Exploring an antibody interface with CutA

The target was the bacterial divalent-cation tolerance protein CutA: MGNKAGYILVYTTVAKRSDAEKIAEFLDGKKLSACTQIVGPITSVCRWRGKLEKSKEWLCGIKTKIALYKNVEKVLKAIHPYELPEIVAIPIIKGSREYLEWMEGEI

The starting binder was an antibody Fv with this sequence: VH: QVQLVQSGAEVKKPGASVKVSCKASGYTITSYAINWMRQAPGQGLEWMGWIAAKHSATKYADKFQGRVTFTLDTSISTAYMELSRLRSDDTAVYYCARRDFELNGLLYWGQGTLVTVSS VL: DVVMTQSPLSLPVTLGQPASISCRSSQSLDLFDDLTLLHWYLQKPGQSPQLLIYKASNRLSGVPDRFSGSGSGTDFTLKISRVEAEDVGVYYCMQRLDSRYTFGQGTKLEIK

A model of the two together, with the target as the first chain:
Amino acid sequence: MGNKAGYILVYTTVAKRSDAEKIAEFLDGKKLSACTQIVGPITSVCRWRGKLEKSKEWLCGIKTKIALYKNVEKVLKAIHPYELPEIVAIPIIKGSREYLEWMEGEI
Amino acid sequence: QVQLVQSGAEVKKPGASVKVSCKASGYTITSYAINWMRQAPGQGLEWMGWIAAKHSATKYADKFQGRVTFTLDTSISTAYMELSRLRSDDTAVYYCARRDFELNGLLYWGQGTLVTVSS
Amino acid sequence: DVVMTQSPLSLPVTLGQPASISCRSSQSLDLFDDLTLLHWYLQKPGQSPQLLIYKASNRLSGVPDRFSGSGSGTDFTLKISRVEAEDVGVYYCMQRLDSRYTFGQGTKLEIK
């Protein structure tokens, strides 16, 4: 019955590792993230107004629950260094029971 | 240390355009948006909008939509604000500013650029 | 857009006396768990604005402890416990909800 409780992985990106670390710490302090994993550097390749743009970024993987998504989004929009940040959620379809129980206890 | 240095004062006639520059140093200009404000003589601060390098994204305050254009040259770390069809009530000091991540507020300000519009 | 209303707009104060500035927003500036997107700036004569108080109640490093910010929701206050000559200038509150910035009209503090 994991679907009703619903856990998600929320992604956002930033230009600096230190900003990713501060986002992770802020979300932890508000009990909005059980764990935020930081991956980088990554190369982001996106097209904007017909022009291909390439940038170096750091990816935050924010483990939380669906019930908290709106709060996570509001906080990210408020604190994020970008004025138009990437914020997308991916469902965690399954996880080990002990790990999901640990996640629930941290948030 | 983060610094924002703006271009010098300008005198323009009504109907002309003005382009103010804001050169950033002490950080990578692509990491944060540049905000633009103005302040008419004896008046308060007014937000005009911002430009971000990420996706060349812009947001303009409704009052300036259609007359202001923000651009960015990342190769020289410089943001630009161009205001067209100038009127005498566009006489103001124009500021660029950047937000601080942790503080959330506009921490870093340029020195201001006086634009005078007179016939 | 969020409208920010300051009062008073003109504030003559006797040196050494307290000062209080009110800022009201047209909608709540509180986000999740005490995150409040309300900031105070001081613009001294002939200078660019400078950040004074961030997130309603936090003093920027180097700001004297005679300055304090308080409030939540839609009502915010900046207080100066004992006004000094260097405090002369125009004080602005500012909000940054939804990446749209709005300033109050400004409060001009003068020594009388």
């Amino acid at each position: 019955m994991g679907n009703k409780a619903g856990y998600i992985l929320v992604y956002t990106t930033v230009a600096k590792r230190s900003d990713a670390e501060k986002i992770a710490e802020f979300l932890d302090g508000k009990k909005l993230s059980a764990c935020t994993q930081i991956v980088g550097p990554i190369t982001s390749v996106c097209r904007w107004r017909g022009k291909l743009e390439k940038s170096k970024e750091w990816l935050c993987g924010i483990k939380t629950k669906i019930a908290l998504y709106k709060n996570v989004e509001k906080v990210l929009k408020a604190i994020h260094p970008y004025e138009l940040p990437e914020i997308v959620a991916i469902p965690i379809i399954k996880g080990s029971r002990e790990y999901l129980e640990w996640m629930e206890g941290e948030i | 240390q983060v610094q924002l240095v703006q271009s010098g004062a300008e005198v323009k006639k009504p109907g002309a355009s003005v382009k103010v520059s804001c050169k950033a140093s002490g950080y990578t200009i692509t990491s944060y948006a540049i905000n633009w404000m103005r302040q008419a003589p004896g008046q308060g601060l007014e937000w005009m909008g911002w430009i971000a390098a990420k996706h060349s994204a812009t947001k303009y305050a409704d009052k300036f939509q259609g007359r202001v254009t923000f651009t960015l040259d990342t190769s020289i770390s410089t943001a630009y604000m161009e205001l067209s069809r100038l009127r005498s009530d566009d006489t103001a000091v124009y500021y660029c500013a950047r937000r601080d991540f942790e503080l959330n507020g506009l921490l870093y300000w340029g020195q201001g650029t006086l634009v005078t519009v007179s016939s | 857009d969020v409208v920010m209303t300051q009062s008073p707009l003109s504030l003559p104060v006797t040196l050494g006396q307290p000062a209080s500035i009110s800022c009201r927003s047209s909608q709540s500036l509180d986000l999740f768990d005490d995150l409040t997107l309300l900031h105070w700036y001081l613009q001294k004569p002939g200078q660019s604005p400078q950040l004074l108080i961030y997130k309603a109640s936090n003093r920027l490093s180097g700001v004297p402890d005679r300055f304090s910010g308080s409030g939540s929701g839609t009502d915010f206050t900046l207080k100066i416990s004992r006004v000094e000559a260097e405090d002369v200038g125009v004080y602005y509150c500012m909000q940054r909800l939804d990446s749209r910035y709005t300033f109050g009209q400004g409060t001009k503090l003068e020594i009388k």

Binder residues are marked HC for the heavy chain or LC for the light chain, and residues without either label belong to CutA. Numbering runs sequentially along each chain and follows no antibody scheme.

The site combined helices, strands and a loop running from His80 to Leu84. LC CDR1 lay against helical residues such as Phe26, Lys30 and Val75, while HC CDR2 reached Trp48, Ser55 and Glu57 on the strands. HC CDR3 stretched from Lys22 to the loop, where the acidic side chain of Glu83 met residues from both antibody chains. Nothing was measured in the lab: every structure and outcome here is a computed prediction. Each step tested a mutation on the baseline, meaning the best design up to that point.

Step 1 was HC H55Q, at a CDR2 histidine that rested against Trp48. Computed binding was about the same, and the baseline kept its histidine. The glutamine also leaned on Trp48, although neighboring HC Lys54 lost its hydrogen bond to Ser55. Covering this tryptophan apparently did not require a ring on the binder's side.

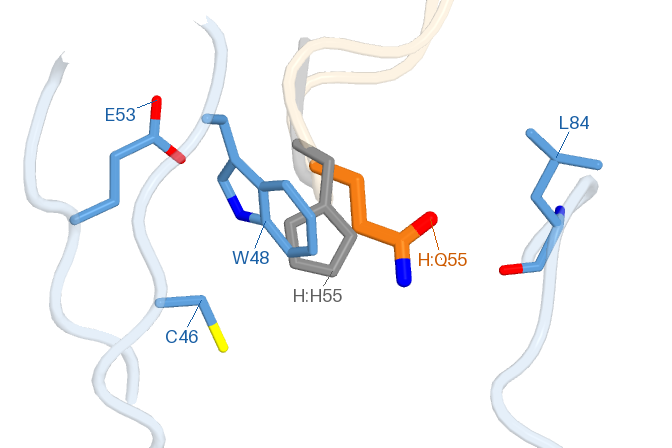
HC H55Q is shown with the old side chain in gray, the new one in orange, and CutA Cys46, Trp48, Glu53 and Leu84 in blue. Each close-up shows one of several predicted models, with close polar atoms joined by dashes; the description keeps to bonds found in a majority of the models.

Step 2 made HC S56T, next door in CDR2, where the serine only grazed Trp48, Arg49 and Glu53. The predicted stability of the complex hardly moved, and the mutation was dropped. Threonine just brushed Arg49 and Glu53, so its extra methyl group probably found little surface to bury itself against.

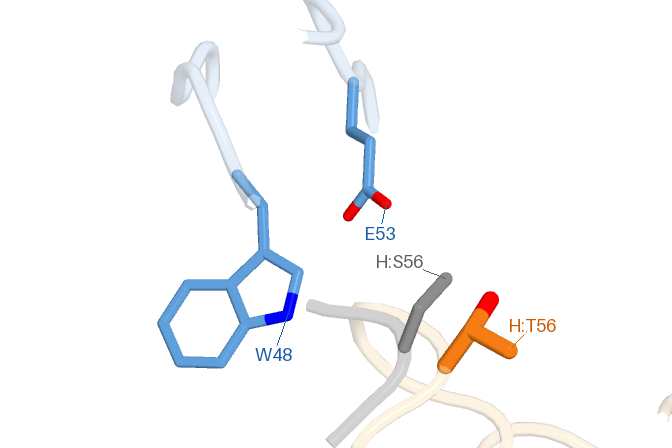
HC S56T is drawn with CutA Trp48 and Glu53.

Step 3, HC S56N, replaced the same loosely engaged serine with an amide. Computed binding again held level, leaving the baseline as it was. Asparagine made only glancing contact with Trp48 and Glu53, and elsewhere LC Tyr101 no longer sat snugly against Glu83. An amide can both donate and accept hydrogen bonds, but this one seemed to have no steady partner.

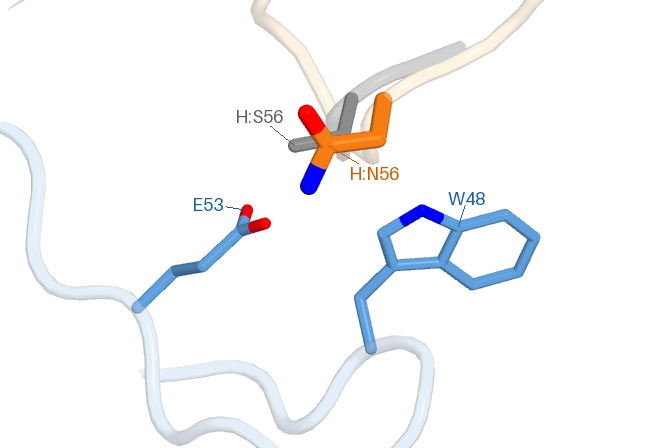
HC S56N appears beside CutA Trp48 and Glu53.

Step 4 was LC F32L, in CDR1, where the phenylalanine nestled among CutA's Lys30, Leu32, Asn71 and Val75. The swap was predicted to neither boost nor diminish binding, and it was not kept. The new leucine held on to Lys30 and Val75 but gave up the rest. A smaller hydrophobic side chain appeared to be enough for this patch.

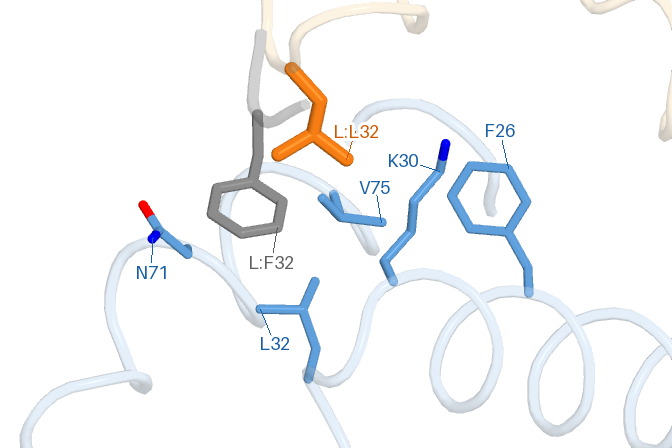
LC F32L is shown among CutA Phe26, Lys30, Leu32, Asn71 and Val75.

Step 5 introduced HC S31R, at a CDR1 serine that skimmed Ala15, Pro81 and Tyr82. There was no real change in computed binding, so the serine stayed. The longer arginine lay against Ala15 and Lys16, which also brought its positive charge near that of the lysine. The added contact and the repulsion may have canceled out.

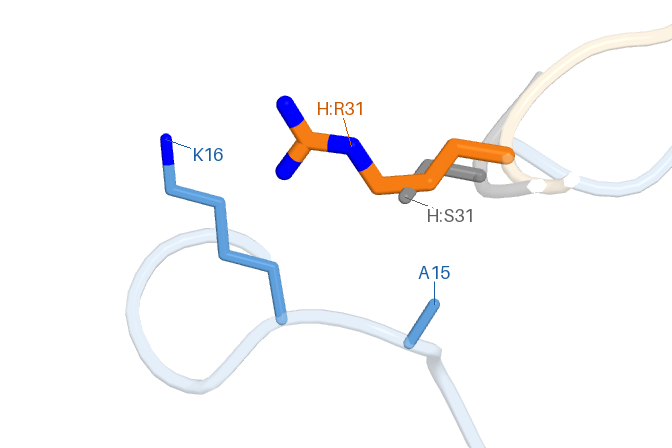
HC S31R is pictured with CutA Ala15 and Lys16.

Step 6, HC F101Y, added a hydroxyl to a CDR3 ring that touched Lys22, Ile23, Ile79, His80 and Pro81. The complex was predicted to be about as stable as before, and the baseline stood. Tyrosine kept Lys22, Ile79 and Pro81, and exchanged Ile23 and His80 for Asp19. Elsewhere, HC Ser56 settled against Trp48 and LC Arg96 gained a hydrogen bond to the Lys77 backbone. The surface seemed to accommodate either aromatic ring, with no net benefit from the rearrangement.

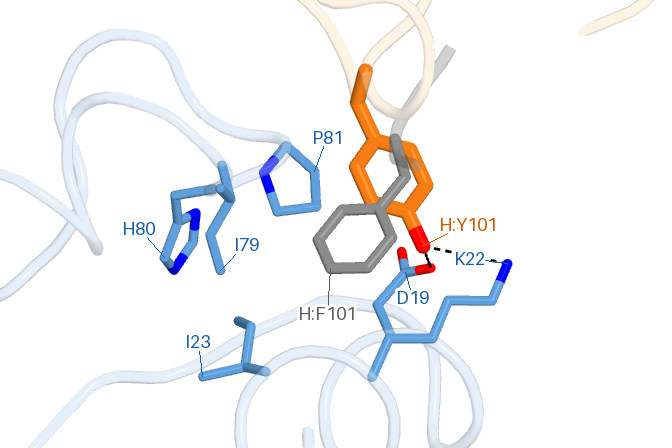
HC F101Y is shown with CutA Asp19, Lys22, Ile23, Ile79, His80 and Pro81.

Step 7 was LC R96Q. This CDR3 arginine formed a salt bridge with Glu83 and a hydrogen bond to the backbone of Ala78. Computed binding went down, and the mutation was discarded. The mutant could not be placed on CutA with confidence, so its contacts were unknown. Glutamine is shorter than arginine and uncharged, which makes loss of the salt bridge a plausible cause.

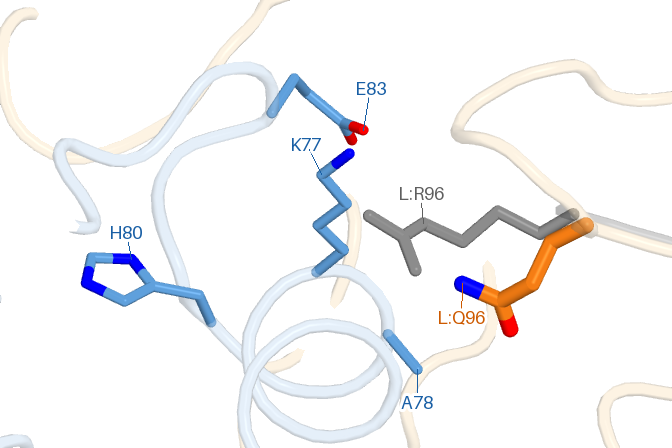
LC R96Q is drawn with CutA Lys77, Ala78, His80 and Glu83.

Step 8, HC S56D, returned to the CDR2 serine on the fringe of Trp48, Arg49 and Glu53. The predicted effect was neutral, and the baseline did not change. Aspartate ended up near the like charge of Glu53 without an evident cost. Together with the threonine and asparagine results, this suggested a position too loosely engaged for the choice among small polar residues to matter.

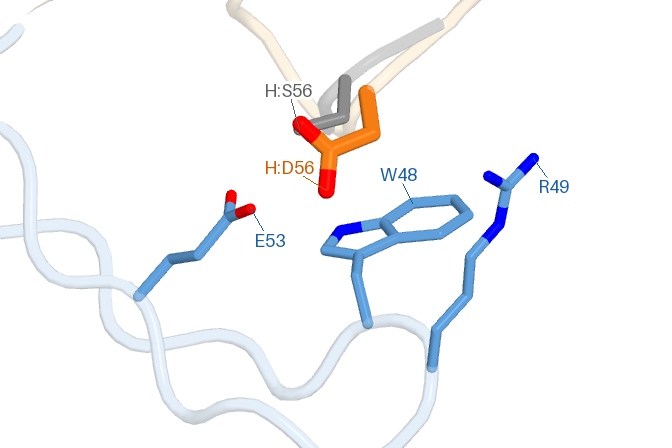
HC S56D appears with CutA Trp48, Arg49 and Glu53.

Step 9 made HC R99L, at a CDR3 arginine that paired its charge with Glu83 and donated a hydrogen bond to the His80 backbone. The mutation was predicted to destabilize the complex severely and was rejected. No reliable bound arrangement emerged for inspection. Leucine offers neither a charge nor a side-chain hydrogen bond donor, so it probably could not satisfy the polar groups that arginine had engaged.

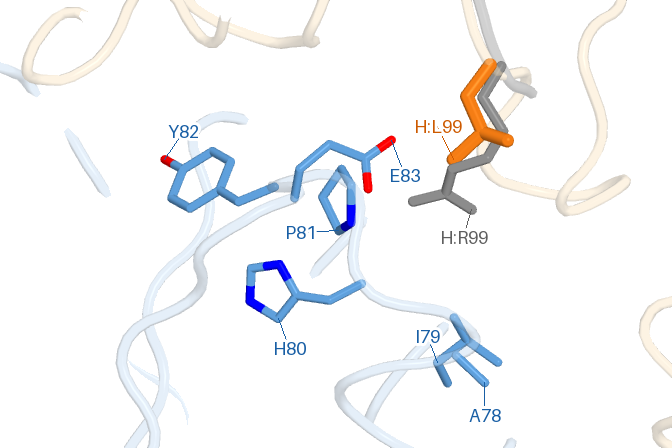
HC R99L is shown beside the CutA stretch from Ala78 to Glu83.

Step 10 was HC A52Q, at a CDR2 alanine that had no consistent contact with CutA. Computed binding went up sharply, and this design became the baseline. The glutamine hydrogen-bonded to the backbone of Glu83 and Leu84 and rested against Leu84, while HC Lys54 made closer contact with Glu57. The likely explanation was reach: glutamine could span a gap that alanine could not, delivering an amide to the main chain of the target loop.

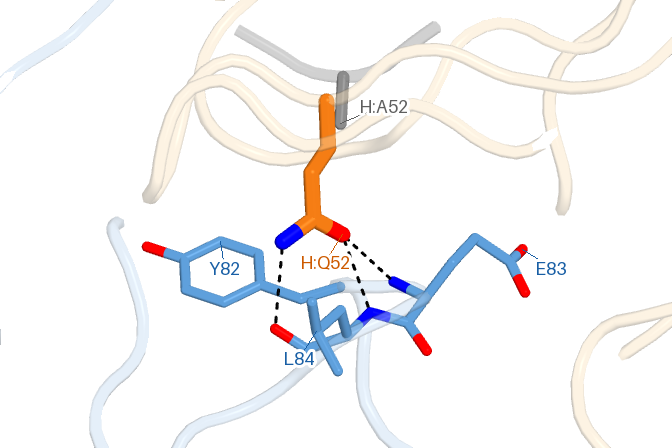
HC A52Q is pictured with CutA Tyr82, Glu83 and Leu84.

Step 11 tested HC R99I on the new baseline, again replacing the arginine that held Glu83 and the His80 backbone. Predicted binding was greatly diminished, and the arginine stayed. Isoleucine touched Pro81 but made neither polar interaction. HC Phe101 also lost Ile79, and HC Asn104 lost its hydrogen bond to the Ala78 backbone. HC His55 gained a hydrogen bond to the Leu84 backbone and contact with Pro85 and Glu86, which did not make up the difference. As with leucine, a hydrophobic side chain seemed a poor substitute for a charged partner to Glu83.

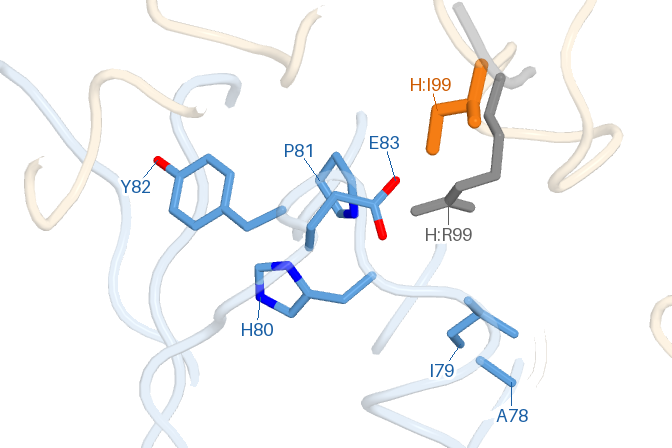
HC R99I is drawn alongside CutA residues Ala78 through Glu83.

Step 12 was LC S99N. This CDR3 serine sat against Glu83 and hydrogen-bonded to both its side chain and its backbone. The change was predicted to destabilize the complex, so it was not carried forward. Asparagine preserved those interactions and even added a hydrogen bond to the Lys77 backbone, so the contacts did not explain the decline. One possibility was that the larger side chain fit awkwardly in a tight space.

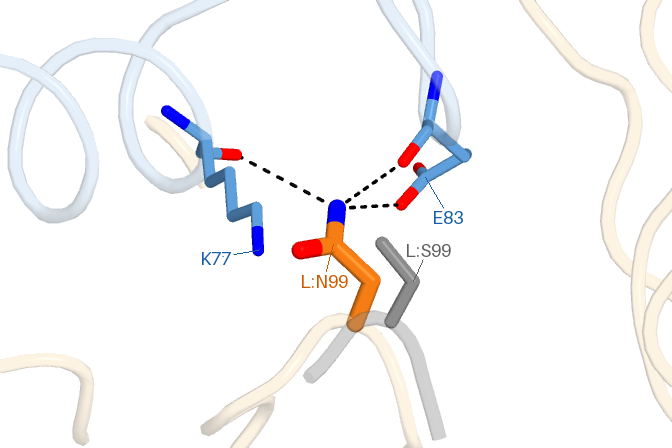
LC S99N is shown with CutA Lys77 and Glu83.

Step 13, LC Y101T, changed a CDR3 tyrosine that lay against Glu83 and hydrogen-bonded to it. Computed binding stayed roughly where it was, and the baseline retained the tyrosine. The much shorter threonine made no lasting contact with CutA. The tyrosine's interactions therefore appeared dispensable, perhaps because Glu83 still had other partners around it.

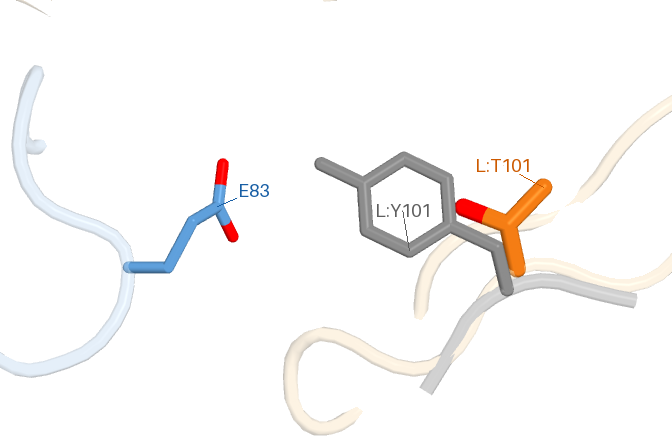
LC Y101T appears with CutA Glu83.

Step 14 made HC R99H, putting a polar ring in place of the arginine that linked Glu83 and the His80 backbone. Computed binding fell, and the mutation was set aside. Histidine made only faint contact with His80, Pro81 and Glu83. Around it, HC Asn104 moved its hydrogen bond from the backbone of Ala78 to that of Ile79, HC Tyr32 gained one to Asp19, and LC Ser99 fit less closely against Glu83. Histidine is short and mostly neutral at physiological pH, so like leucine and isoleucine it probably lacked the reach and charge for this position.

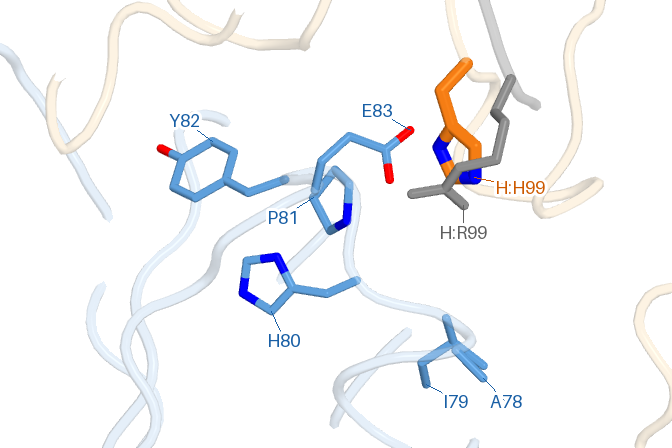
HC R99H is pictured with the CutA segment from Ala78 to Glu83.

Step 15 was HC Y32L, at a CDR1 tyrosine that leaned on Pro81. The mutation was predicted to boost binding, and it joined HC A52Q in the baseline. Leucine met the same proline. Elsewhere, HC Gln52 eased away from Leu84 while keeping its hydrogen bonds, and HC Phe101 lost contact with Ile23 and Ile79. These changes gave no clear account of the gain, though a compact aliphatic side chain may simply have fit better beside Pro81.

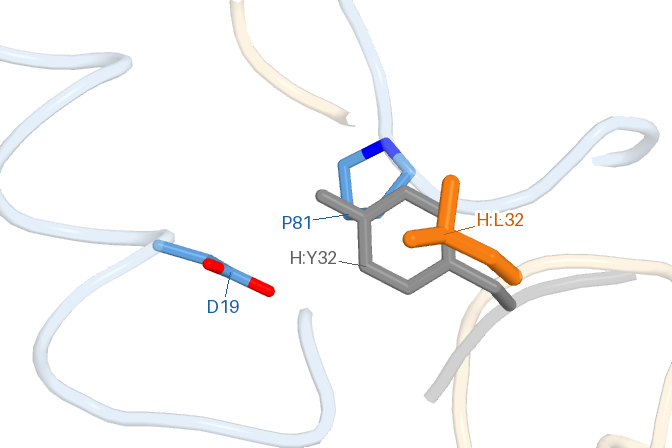
HC Y32L is shown with CutA Asp19 and Pro81.

Step 16, LC S99A, removed the hydroxyl from the serine that hydrogen-bonded to the side chain and backbone of Glu83. Predicted stability was essentially unchanged, and the serine remained in the baseline. Alanine still touched Glu83, without the hydrogen bonds. HC Trp50 picked up Leu84, while HC Lys54 loosened against Glu57 and LC Leu31 left Lys74. Set beside the asparagine result, this suggested that small size mattered more here than hydrogen bonding.

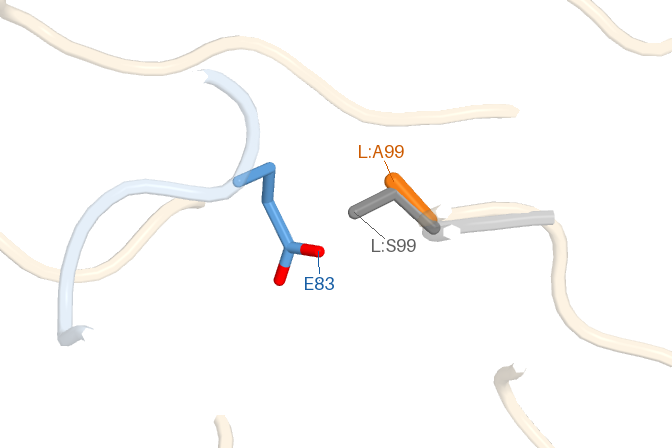
LC S99A is drawn next to CutA Glu83.

Step 17 was HC Q52A, which restored the original alanine where glutamine was hydrogen-bonded to the backbone of Glu83 and Leu84. The reversal diminished predicted binding, and glutamine was kept. Alanine once more had no steady hold on CutA. HC Ser31 gained contact with Tyr82 and HC Trp50 with Leu84, but close contact was lost between HC Lys54 and Glu57, HC His55 and Cys46, and LC Tyr101 and Glu83. The glutamine's bonds to the loop thus seemed to remain useful with HC Leu32 present.

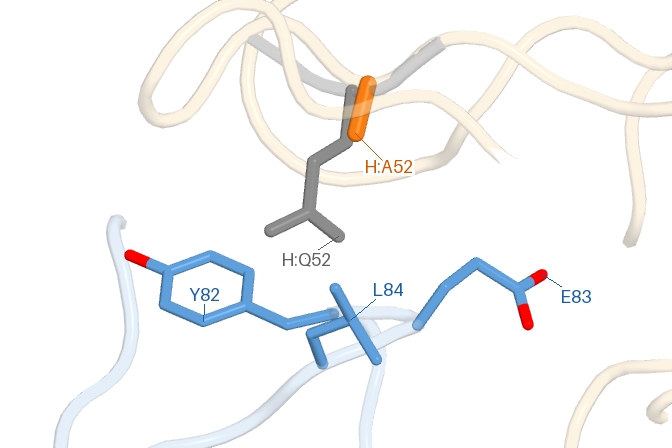
HC Q52A appears with CutA Tyr82, Glu83 and Leu84.

Step 18, LC S99V, placed a branched side chain where serine touched and hydrogen-bonded to Glu83. Computed binding went down, and the baseline was left alone. Valine only grazed Glu83 and Leu84, while HC Trp50 gained Leu84 and LC Leu31 lost Lys74. Alanine had produced those same shifts and shed the hydrogen bonds without a penalty, so bulk was the likelier cause, in keeping with the asparagine result.

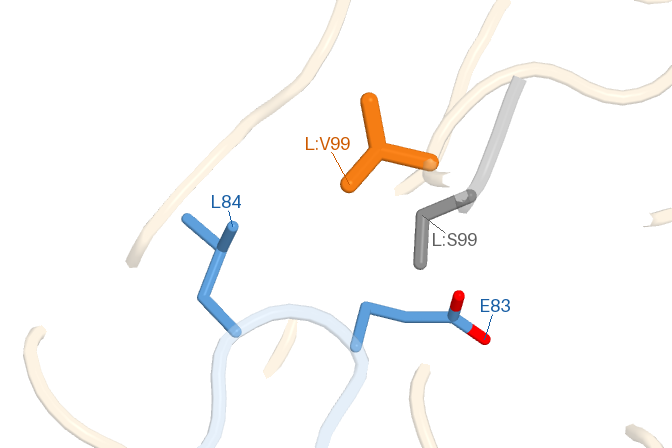
LC S99V is shown beside CutA Glu83 and Leu84.

The best design overall carried HC A52Q + HC Y32L, with the light chain unchanged. Its computed binding was far above that of the starting antibody, and its interface was predicted with confidence.

Its sequence was: VH: QVQLVQSGAEVKKPGASVKVSCKASGYTITSLAINWMRQAPGQGLEWMGWIQAKHSATKYADKFQGRVTFTLDTSISTAYMELSRLRSDDTAVYYCARRDFELNGLLYWGQGTLVTVSS VL: DVVMTQSPLSLPVTLGQPASISCRSSQSLDLFDDLTLLHWYLQKPGQSPQLLIYKASNRLSGVPDRFSGSGSGTDFTLKISRVEAEDVGVYYCMQRLDSRYTFGQGTKLEIK

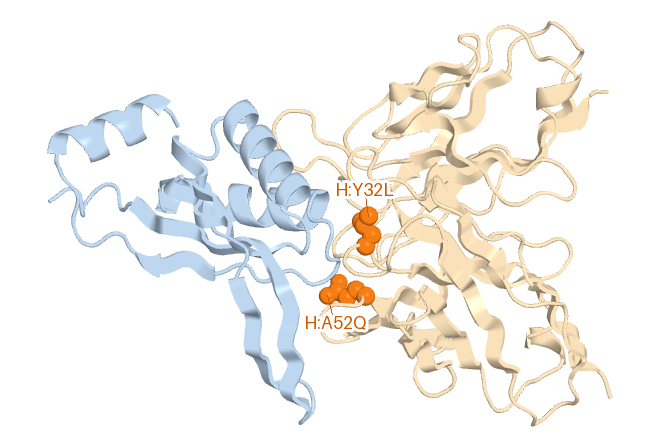
The whole final complex is shown with CutA in pale blue, the binder in pale orange, and the side chains that differ from the start as orange spheres.

Taken together, the predictions favored a binder built around CutA's Glu83 and the nearby backbone from Ala78 to Leu84. Arginines at HC 99 and LC 96 appeared to carry the interface, each combining a salt bridge to Glu83 with a hydrogen bond to the target's main chain. HC 52 favored glutamine, a polar side chain long enough to reach the loop backbone, as both adding and removing it showed. Against Pro81, HC 32 favored leucine over tyrosine, for reasons that were less clear. LC 99 called for something small, either serine or alanine.

The predictions argued against hydrophobic residues or histidine at HC 99, neutral glutamine at LC 96, and larger side chains such as asparagine or valine at LC 99. They were largely indifferent to the individual mutations tried at HC 31, HC 55, HC 56, HC 101, LC 32 and LC 101, even when contacts came or went. What they favored most was positive charge at Glu83 and hydrogen bonds to the surrounding backbone, supplied without crowding the loop.